Client: The target is a nickel transport protein from Ferrimonas: MITLKRFTVLASLALFSASALAHFPIMECWQSNDKVQCQAGWTDGGPAQNYPVTLYDYDDNQLAEQMTDAKSMVQFDKPDSDYYLLYDPSHETTIEVDGADVMLR

The starting nanobody, numbered sequentially along its chain, is: EVQLVESGGGLVQAGGSLRLSCAASGSISGYIATGWYRQAPGKQRVVVASIFYPSSRLYSNSVKGRFTISRDNAKNTVYLQMNSLKPEDTAVYYCWLMTGDGDLYWGQGTQVTVSS

The predicted pose of the binder on its target:
Amino acid sequence: MITLKRFTVLASLALFSASALAHFPIMECWQSNDKVQCQAGWTDGGPAQNYPVTLYDYDDNQLAEQMTDAKSMVQFDKPDSDYYLLYDPSHETTIEVDGADVMLR
Amino acid sequence: EVQLVESGGGLVQAGGSLRLSCAASGSISGYIATGWYRQAPGKQRVVVASIFYPSSRLYSNSVKGRFTISRDNAKNTVYLQMNSLKPEDTAVYYCWLMTGDGDLYWGQGTQVTVSS
């Protein structure tokens, strides 16, 4: 598991597009039992609290939406179908996590 | 040392598709992030799409739903599938990669031109 300290190494990208690269959203998701859990954040290490994360099936139907909590986390019941998650806290960039890439933890 | 070689750019009509490739040569022990920027004439370089390890994908909202970033780990290659291209997508597209030890590499850029 990559630690949060490795995201701070992105500071050298700032030389080319500092503002755009230094602060954009990230999210990692994993499966625990029959749940999908995600931890959101920012590339500069900031917390991502009270932002919507939305679960979709592959027909783009919204299955669920949850707000990130005080620990920047969100949880869903794992659907039986193929699924993906969207996270768009800045309205400029969107994080997409495909359910096929969500690994059991 | 890592070298990034971009390909797949060119001239395409609006509504068309292109697939950009960025192959990493050399020995790569792992990556933290990789992706694509673009720079239109007279404008600053802006993010297009990124992959963060292990699998999160970030898209600029101007391309979300039209562009798809992917990676083939066996080939050390990142792709940008660009569908429903528009004239405002005209730019030089640059790939980049940050390795697990924090080193940053850039490609030379590939021109994408979308005619109306």

Consultant: All structures and binding effects here are computed, and only experiments could confirm them.

Client: What happens on changing phenylalanine 52 to tyrosine and serine 56 to glycine in the binder's CDR2?

Consultant: The pair is predicted to impair binding. It adds a hydroxyl to one side chain and removes another side chain altogether, but neither design docks reliably, so contacts cannot explain the result.

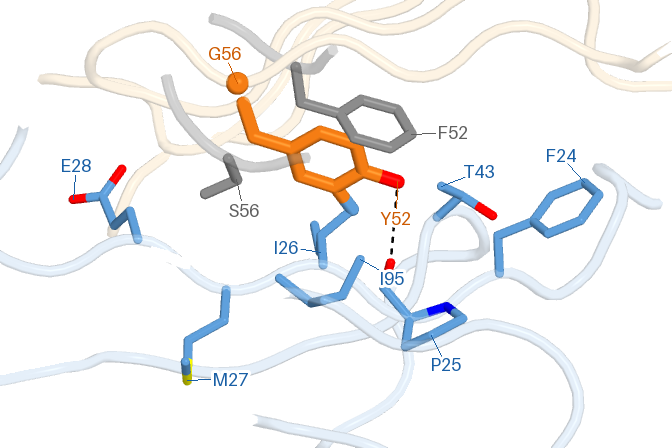
Phenylalanine 52 to tyrosine and serine 56 to glycine near target Phe24, Ile26 and Ile95, with old side chains gray, new ones orange and target residues blue. Throughout, dashed lines are the polar contacts of just the one model drawn; the text counts only contacts that most of the models share.

Client: What about arginine 57 to serine, leucine 58 to tyrosine and tyrosine 59 to arginine?

Consultant: This variant is expected to be a weaker binder. The replacements move a positive charge and an aromatic ring along CDR2, without yielding a dependable model of the complex.

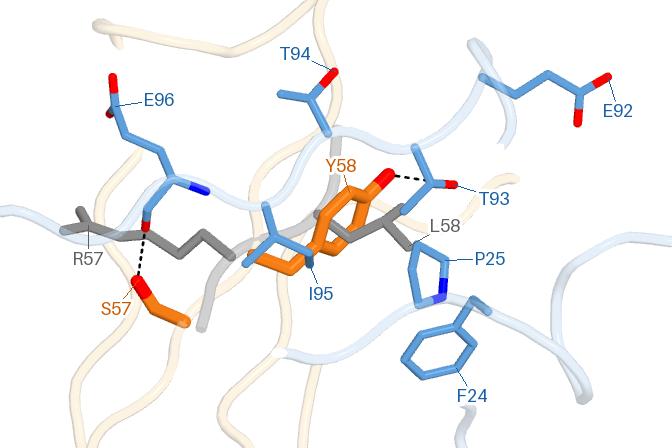
Leucine 58 to tyrosine and arginine 57 to serine, near target Phe24, Pro25 and Glu92 through Glu96.

Client: And phenylalanine 52 to tyrosine, serine 55 to leucine and tyrosine 59 to lysine?

Consultant: These CDR2 replacements are predicted to impair binding too. The binder's placement remains uncertain, and no single replacement can be blamed. The starting design stays the parent.

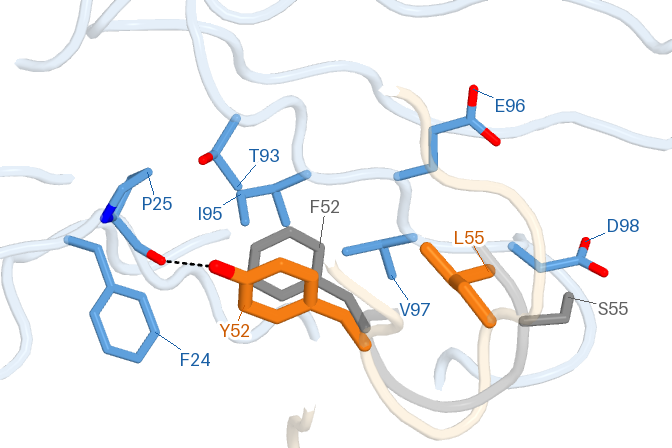
Phenylalanine 52 to tyrosine and serine 55 to leucine near target Phe24 and Ile95 through Asp98, with the old binder overlaid on the new pose.

Client: How does tyrosine 59 to phenylalanine fare alone?

Consultant: It is predicted to improve binding, and this variant becomes the parent. The binder now takes a definite position, with Phe59 forming a backbone-to-backbone hydrogen bond to target Thr94 and resting against target Glu96. Only a hydroxyl is removed, which suggests this spot suits a ring without a polar tip.

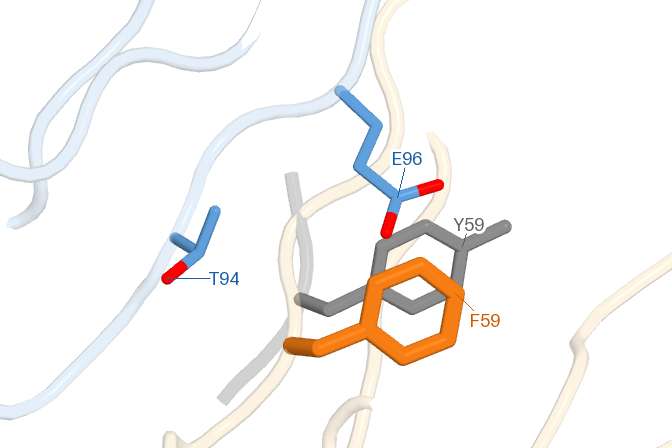
Tyrosine 59 to phenylalanine, beside target Thr94 and Glu96.

Client: From there, what about tyrosine 53 to valine with phenylalanine 59 to leucine?

Consultant: A weaker binder is expected. In the parent's CDR2, Tyr53 lies against target Arg6 and Phe59 against target Glu96. With both rings exchanged for smaller aliphatic groups, docking becomes uncertain, perhaps because they cover less surface.

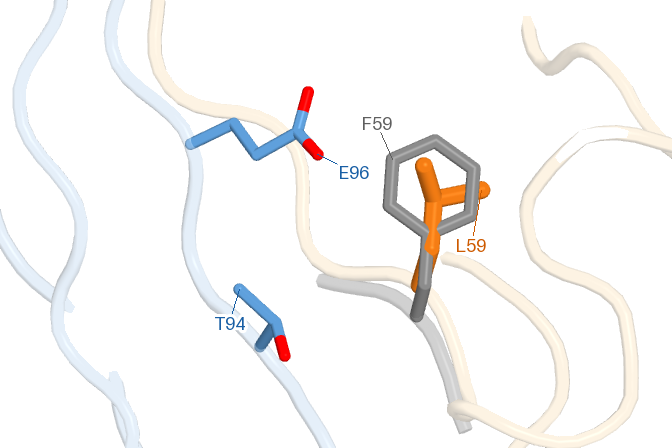
Phenylalanine 59 to leucine, with target Thr94 and Glu96.

Client: What does serine 56 to alanine do?

Consultant: It is predicted to impair binding. The parent's Ser56 hydrogen-bonds to the backbone of target Met27. Alanine lacks the hydroxyl for that bond, which may be why the variant has no reliable placement.

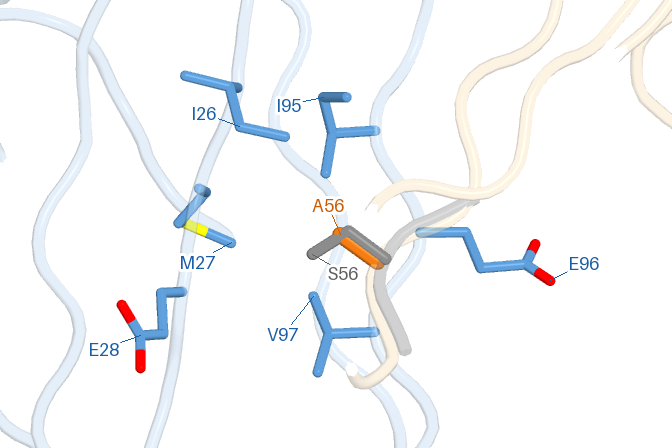
Serine 56 to alanine, near target Ile26 through Glu28 and Ile95 through Val97.

Client: Suppose serine 56 to alanine comes with alanine 33 to methionine in CDR1 and leucine 104 to glutamate in CDR3?

Consultant: Together they are predicted to improve binding, and all three are carried forward. The binder shifts on the target. Where Ala33 only grazes target Leu13, the longer Met33 packs against target Phe24. Ala56 trades serine's hydrogen bond for faint contact with target Met27, Glu96 and Val97, while Glu104 brushes target Ala20 and Leu21, where leucine has no lasting partner. Methionine against an aromatic ring is a plausible gain, but its contribution is not isolated.

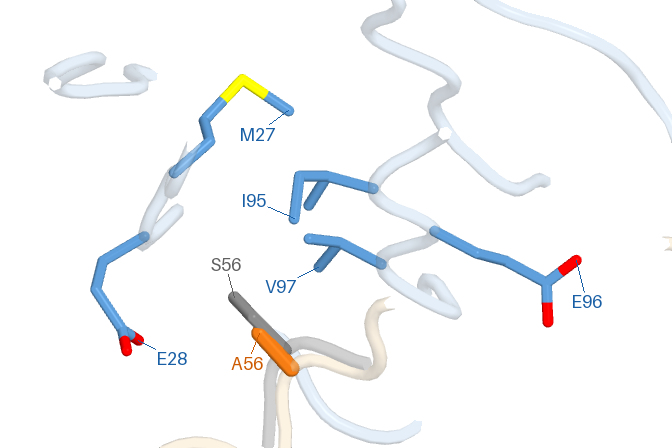
Serine 56 to alanine, near target Met27, Glu96 and Val97.

Client: What about methionine 33 to tyrosine?

Consultant: Predicted binding is essentially unchanged, so the parent keeps Met33. The binder moves again, and Tyr33 meets target Thr43 instead of Phe24. One packing contact seems to substitute for the other.

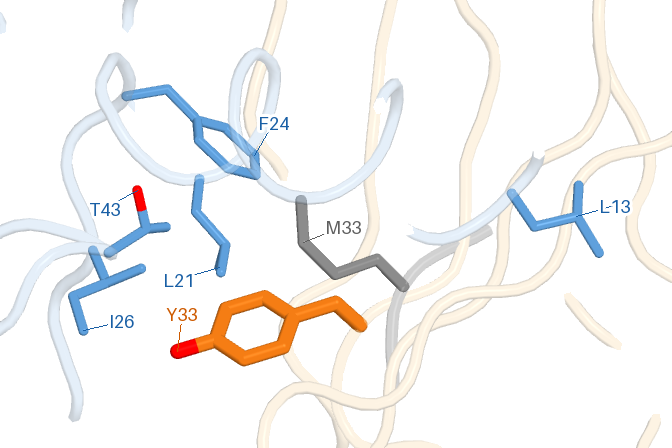
Methionine 33 to tyrosine, near target Phe24, Ile26 and Thr43.

Client: And proline 54 to asparagine, in CDR2?

Consultant: This variant is expected to be a much stronger binder and becomes the parent. Pro54 has no persistent contact, and Asn54 only skims target Met27 and Glu28, too little to explain so large a gain. Removing proline frees the backbone and restores its amide hydrogen, which may help the loop fit the target's strand.

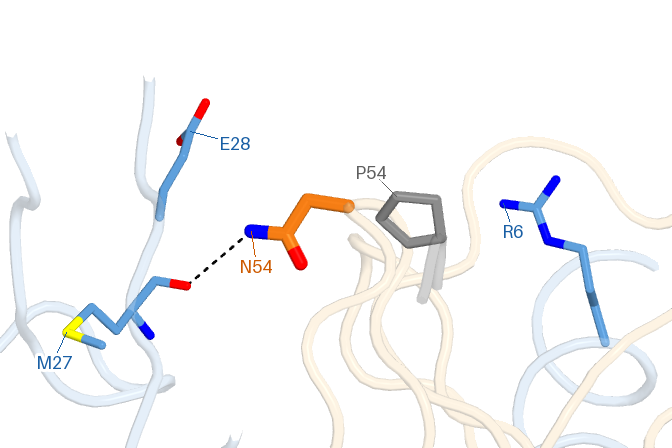
Proline 54 to asparagine, near target Arg6, Met27 and Glu28.

Client: What follows from phenylalanine 59 to serine?

Consultant: It is predicted to impair binding severely. The parent's Phe59 bonds through its backbone to target Thr94, whereas the variant has no trustworthy docking. Serine offers the same backbone groups, so the ring probably helps hold this stretch in place.

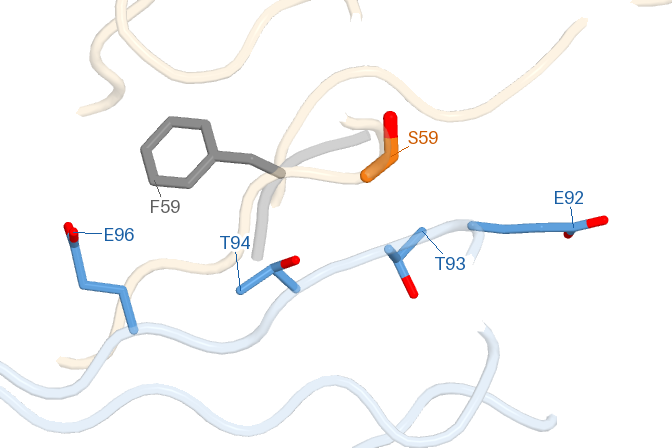
Phenylalanine 59 to serine near target Thr94 and Glu96, with the variant overlaid on the parent's pose.

Client: In CDR3, what about methionine 98 to tyrosine with threonine 99 to lysine?

Consultant: A stronger binder is expected, and both replacements are kept. Neither old residue holds a contact, but Tyr98 now lies against Ala22 in a target loop, while Lys99 remains unengaged. The broad ring meeting a small nonpolar residue may supply the gain, though an indirect effect of lysine cannot be excluded.

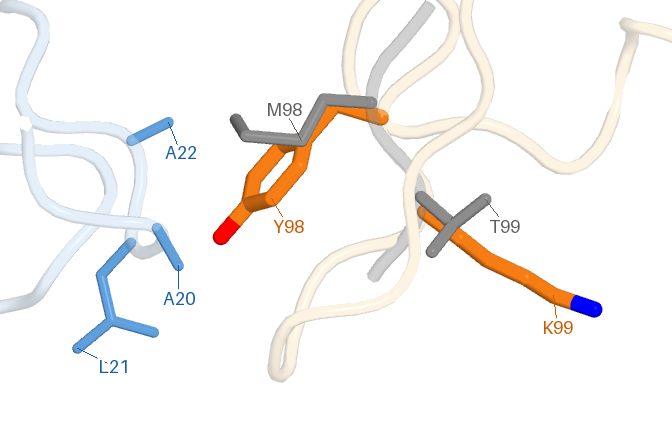
Methionine 98 to tyrosine and threonine 99 to lysine, with target Ala20, Leu21 and Ala22.

Client: How does leucine 58 to isoleucine, in CDR2, compare?

Consultant: It is predicted to impair binding greatly. Leu58 sits among target Phe24, Thr93 and Ile95. Ile58 keeps those neighbors and adds target Pro25, while the binder shifts and its Trp96 reaches target Leu21. These added contacts do not explain the loss. Isoleucine branches closer to the backbone, which may distort the fit in this largely hydrophobic patch.

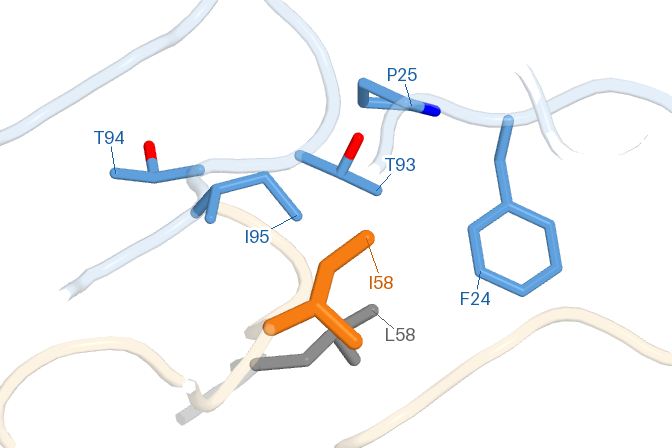
Leucine 58 to isoleucine, among target Phe24, Pro25, Thr93 and Ile95.

Client: And phenylalanine 59 to leucine by itself?

Consultant: That variant is expected to be a weaker binder. Leu59 preserves the backbone bond to target Thr94 and also touches target Glu96, so no lost contact accounts for it. The penalty is milder than with serine, suggesting that hydrophobic bulk partly stands in for the flat ring.

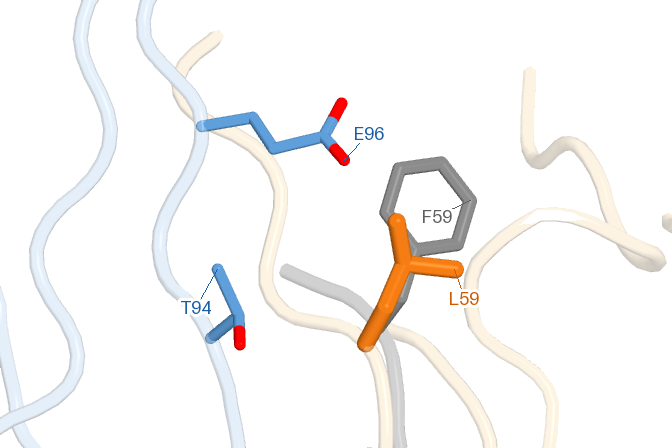
Phenylalanine 59 to leucine, beside target Thr94 and Glu96.

Client: What about isoleucine 32 to leucine, in CDR1?

Consultant: The replacement is predicted to improve binding and joins the parent. Ile32 has no stable partner, whereas Leu32 packs against target Thr43. Moving the branch outward may bring a methyl group within reach of that loop.

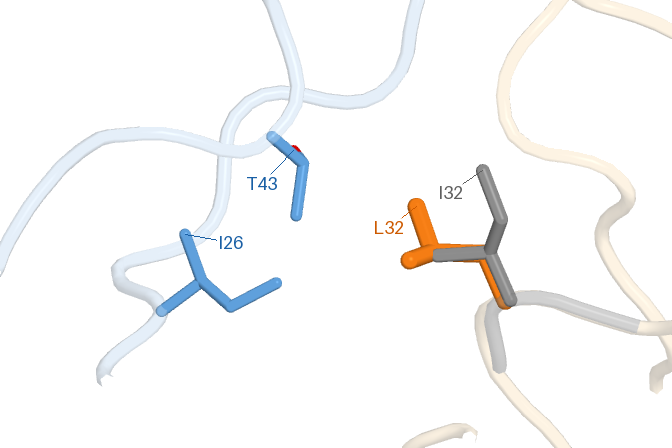
Isoleucine 32 to leucine, near target Ile26 and Thr43.

Client: What does arginine 57 to glycine do in CDR2?

Consultant: A far weaker binder is expected. Arg57 pairs its backbone with that of target Glu96 and forms a salt bridge to Asp101 in a target helix. With glycine, the binder no longer docks convincingly, plausibly because the charge is gone and the backbone is looser.

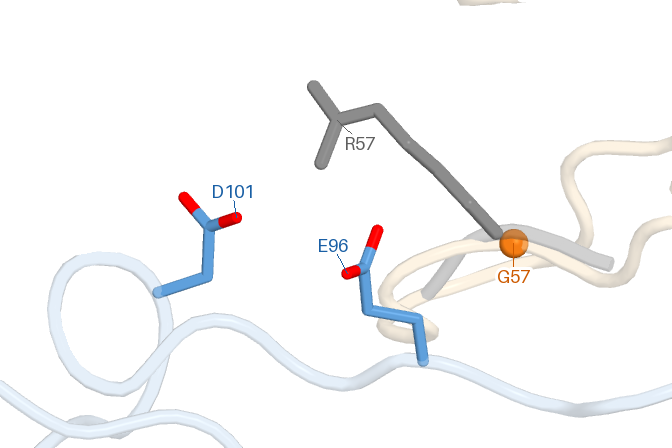
Arginine 57 to glycine near target Glu96 and Asp101, with the variant overlaid on the parent's pose.

Client: And methionine 33 to glutamate, tyrosine 53 to leucine and glycine 102 to alanine, one in each CDR?

Consultant: The combination is predicted to impair binding sharply. In the parent, Met33 meets target Phe24, Tyr53 hydrogen-bonds to target Glu28, and Gly102 grazes target Ser19 through Leu21. None of the new residues keeps a contact. Binder Leu32, Asn54 and Trp96 also lose their respective holds on target Thr43, the Met27 backbone and Phe24. A charge beside Phe24 and the missing tyrosine hydroxyl could both contribute, but the three replacements cannot be separated.

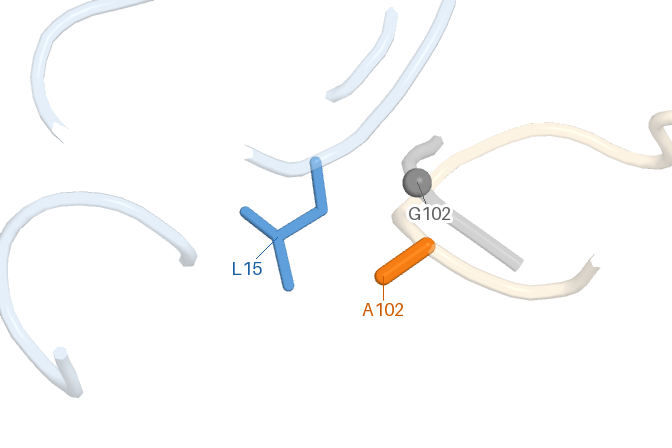
Glycine 102 to alanine near target Leu15, with the old binder overlaid on the new pose.

Client: Which design comes out best overall?

Consultant: The parent carrying Leu32, Met33, Asn54, Ala56, Phe59, Tyr98, Lys99 and Glu104 is expected to be a much stronger binder than the start, and its interface is modelled with confidence. Its sequence is: EVQLVESGGGLVQAGGSLRLSCAASGSISGYLMTGWYRQAPGKQRVVVASIFYNSARLFSNSVKGRFTISRDNAKNTVYLQMNSLKPEDTAVYYCWLYKGDGDEYWGQGTQVTVSS

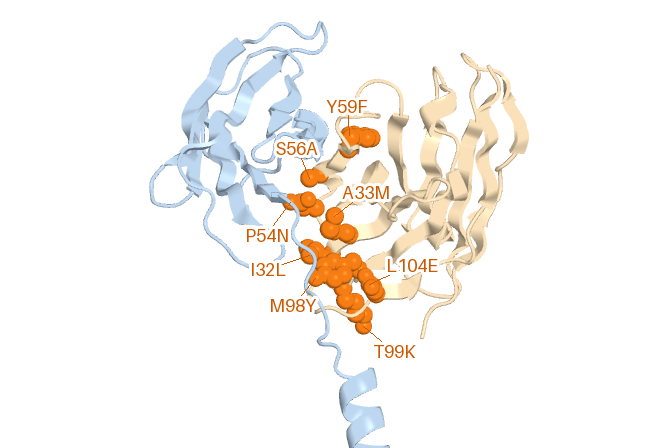
The whole final complex, with the target pale blue, the binder pale orange and side chains that differ from the start as orange spheres.

Client: What does this target want from a binder?

Consultant: The predictions favor a CDR2 that runs along a target strand, with Arg57 and Phe59 bonding through their backbones to target Glu96 and Thr94. Framework Asn61 extends this with hydrogen bonds to target Asp88, His91, Glu92 and Thr94. The preferred side chains are a positive one at 57 for target Asp101, a plain aromatic ring at 59, and polar Tyr53 and Asn54 for target Glu28 and the Met27 backbone.

They also favor nonpolar cover for target Phe24, from binder Met33, Val47, Leu58 and Trp96. Nearby, binder Phe52 meets target Ile26 and Ile95, Leu32 meets target Thr43, and Tyr98 meets target Ala22. Shape matters, since leucine is preferred to isoleucine at both 32 and 58. The predictions argue against proline at 54, glycine at 57, and serine, leucine or tyrosine at 59, and they support alanine at 56 only in combination with other replacements.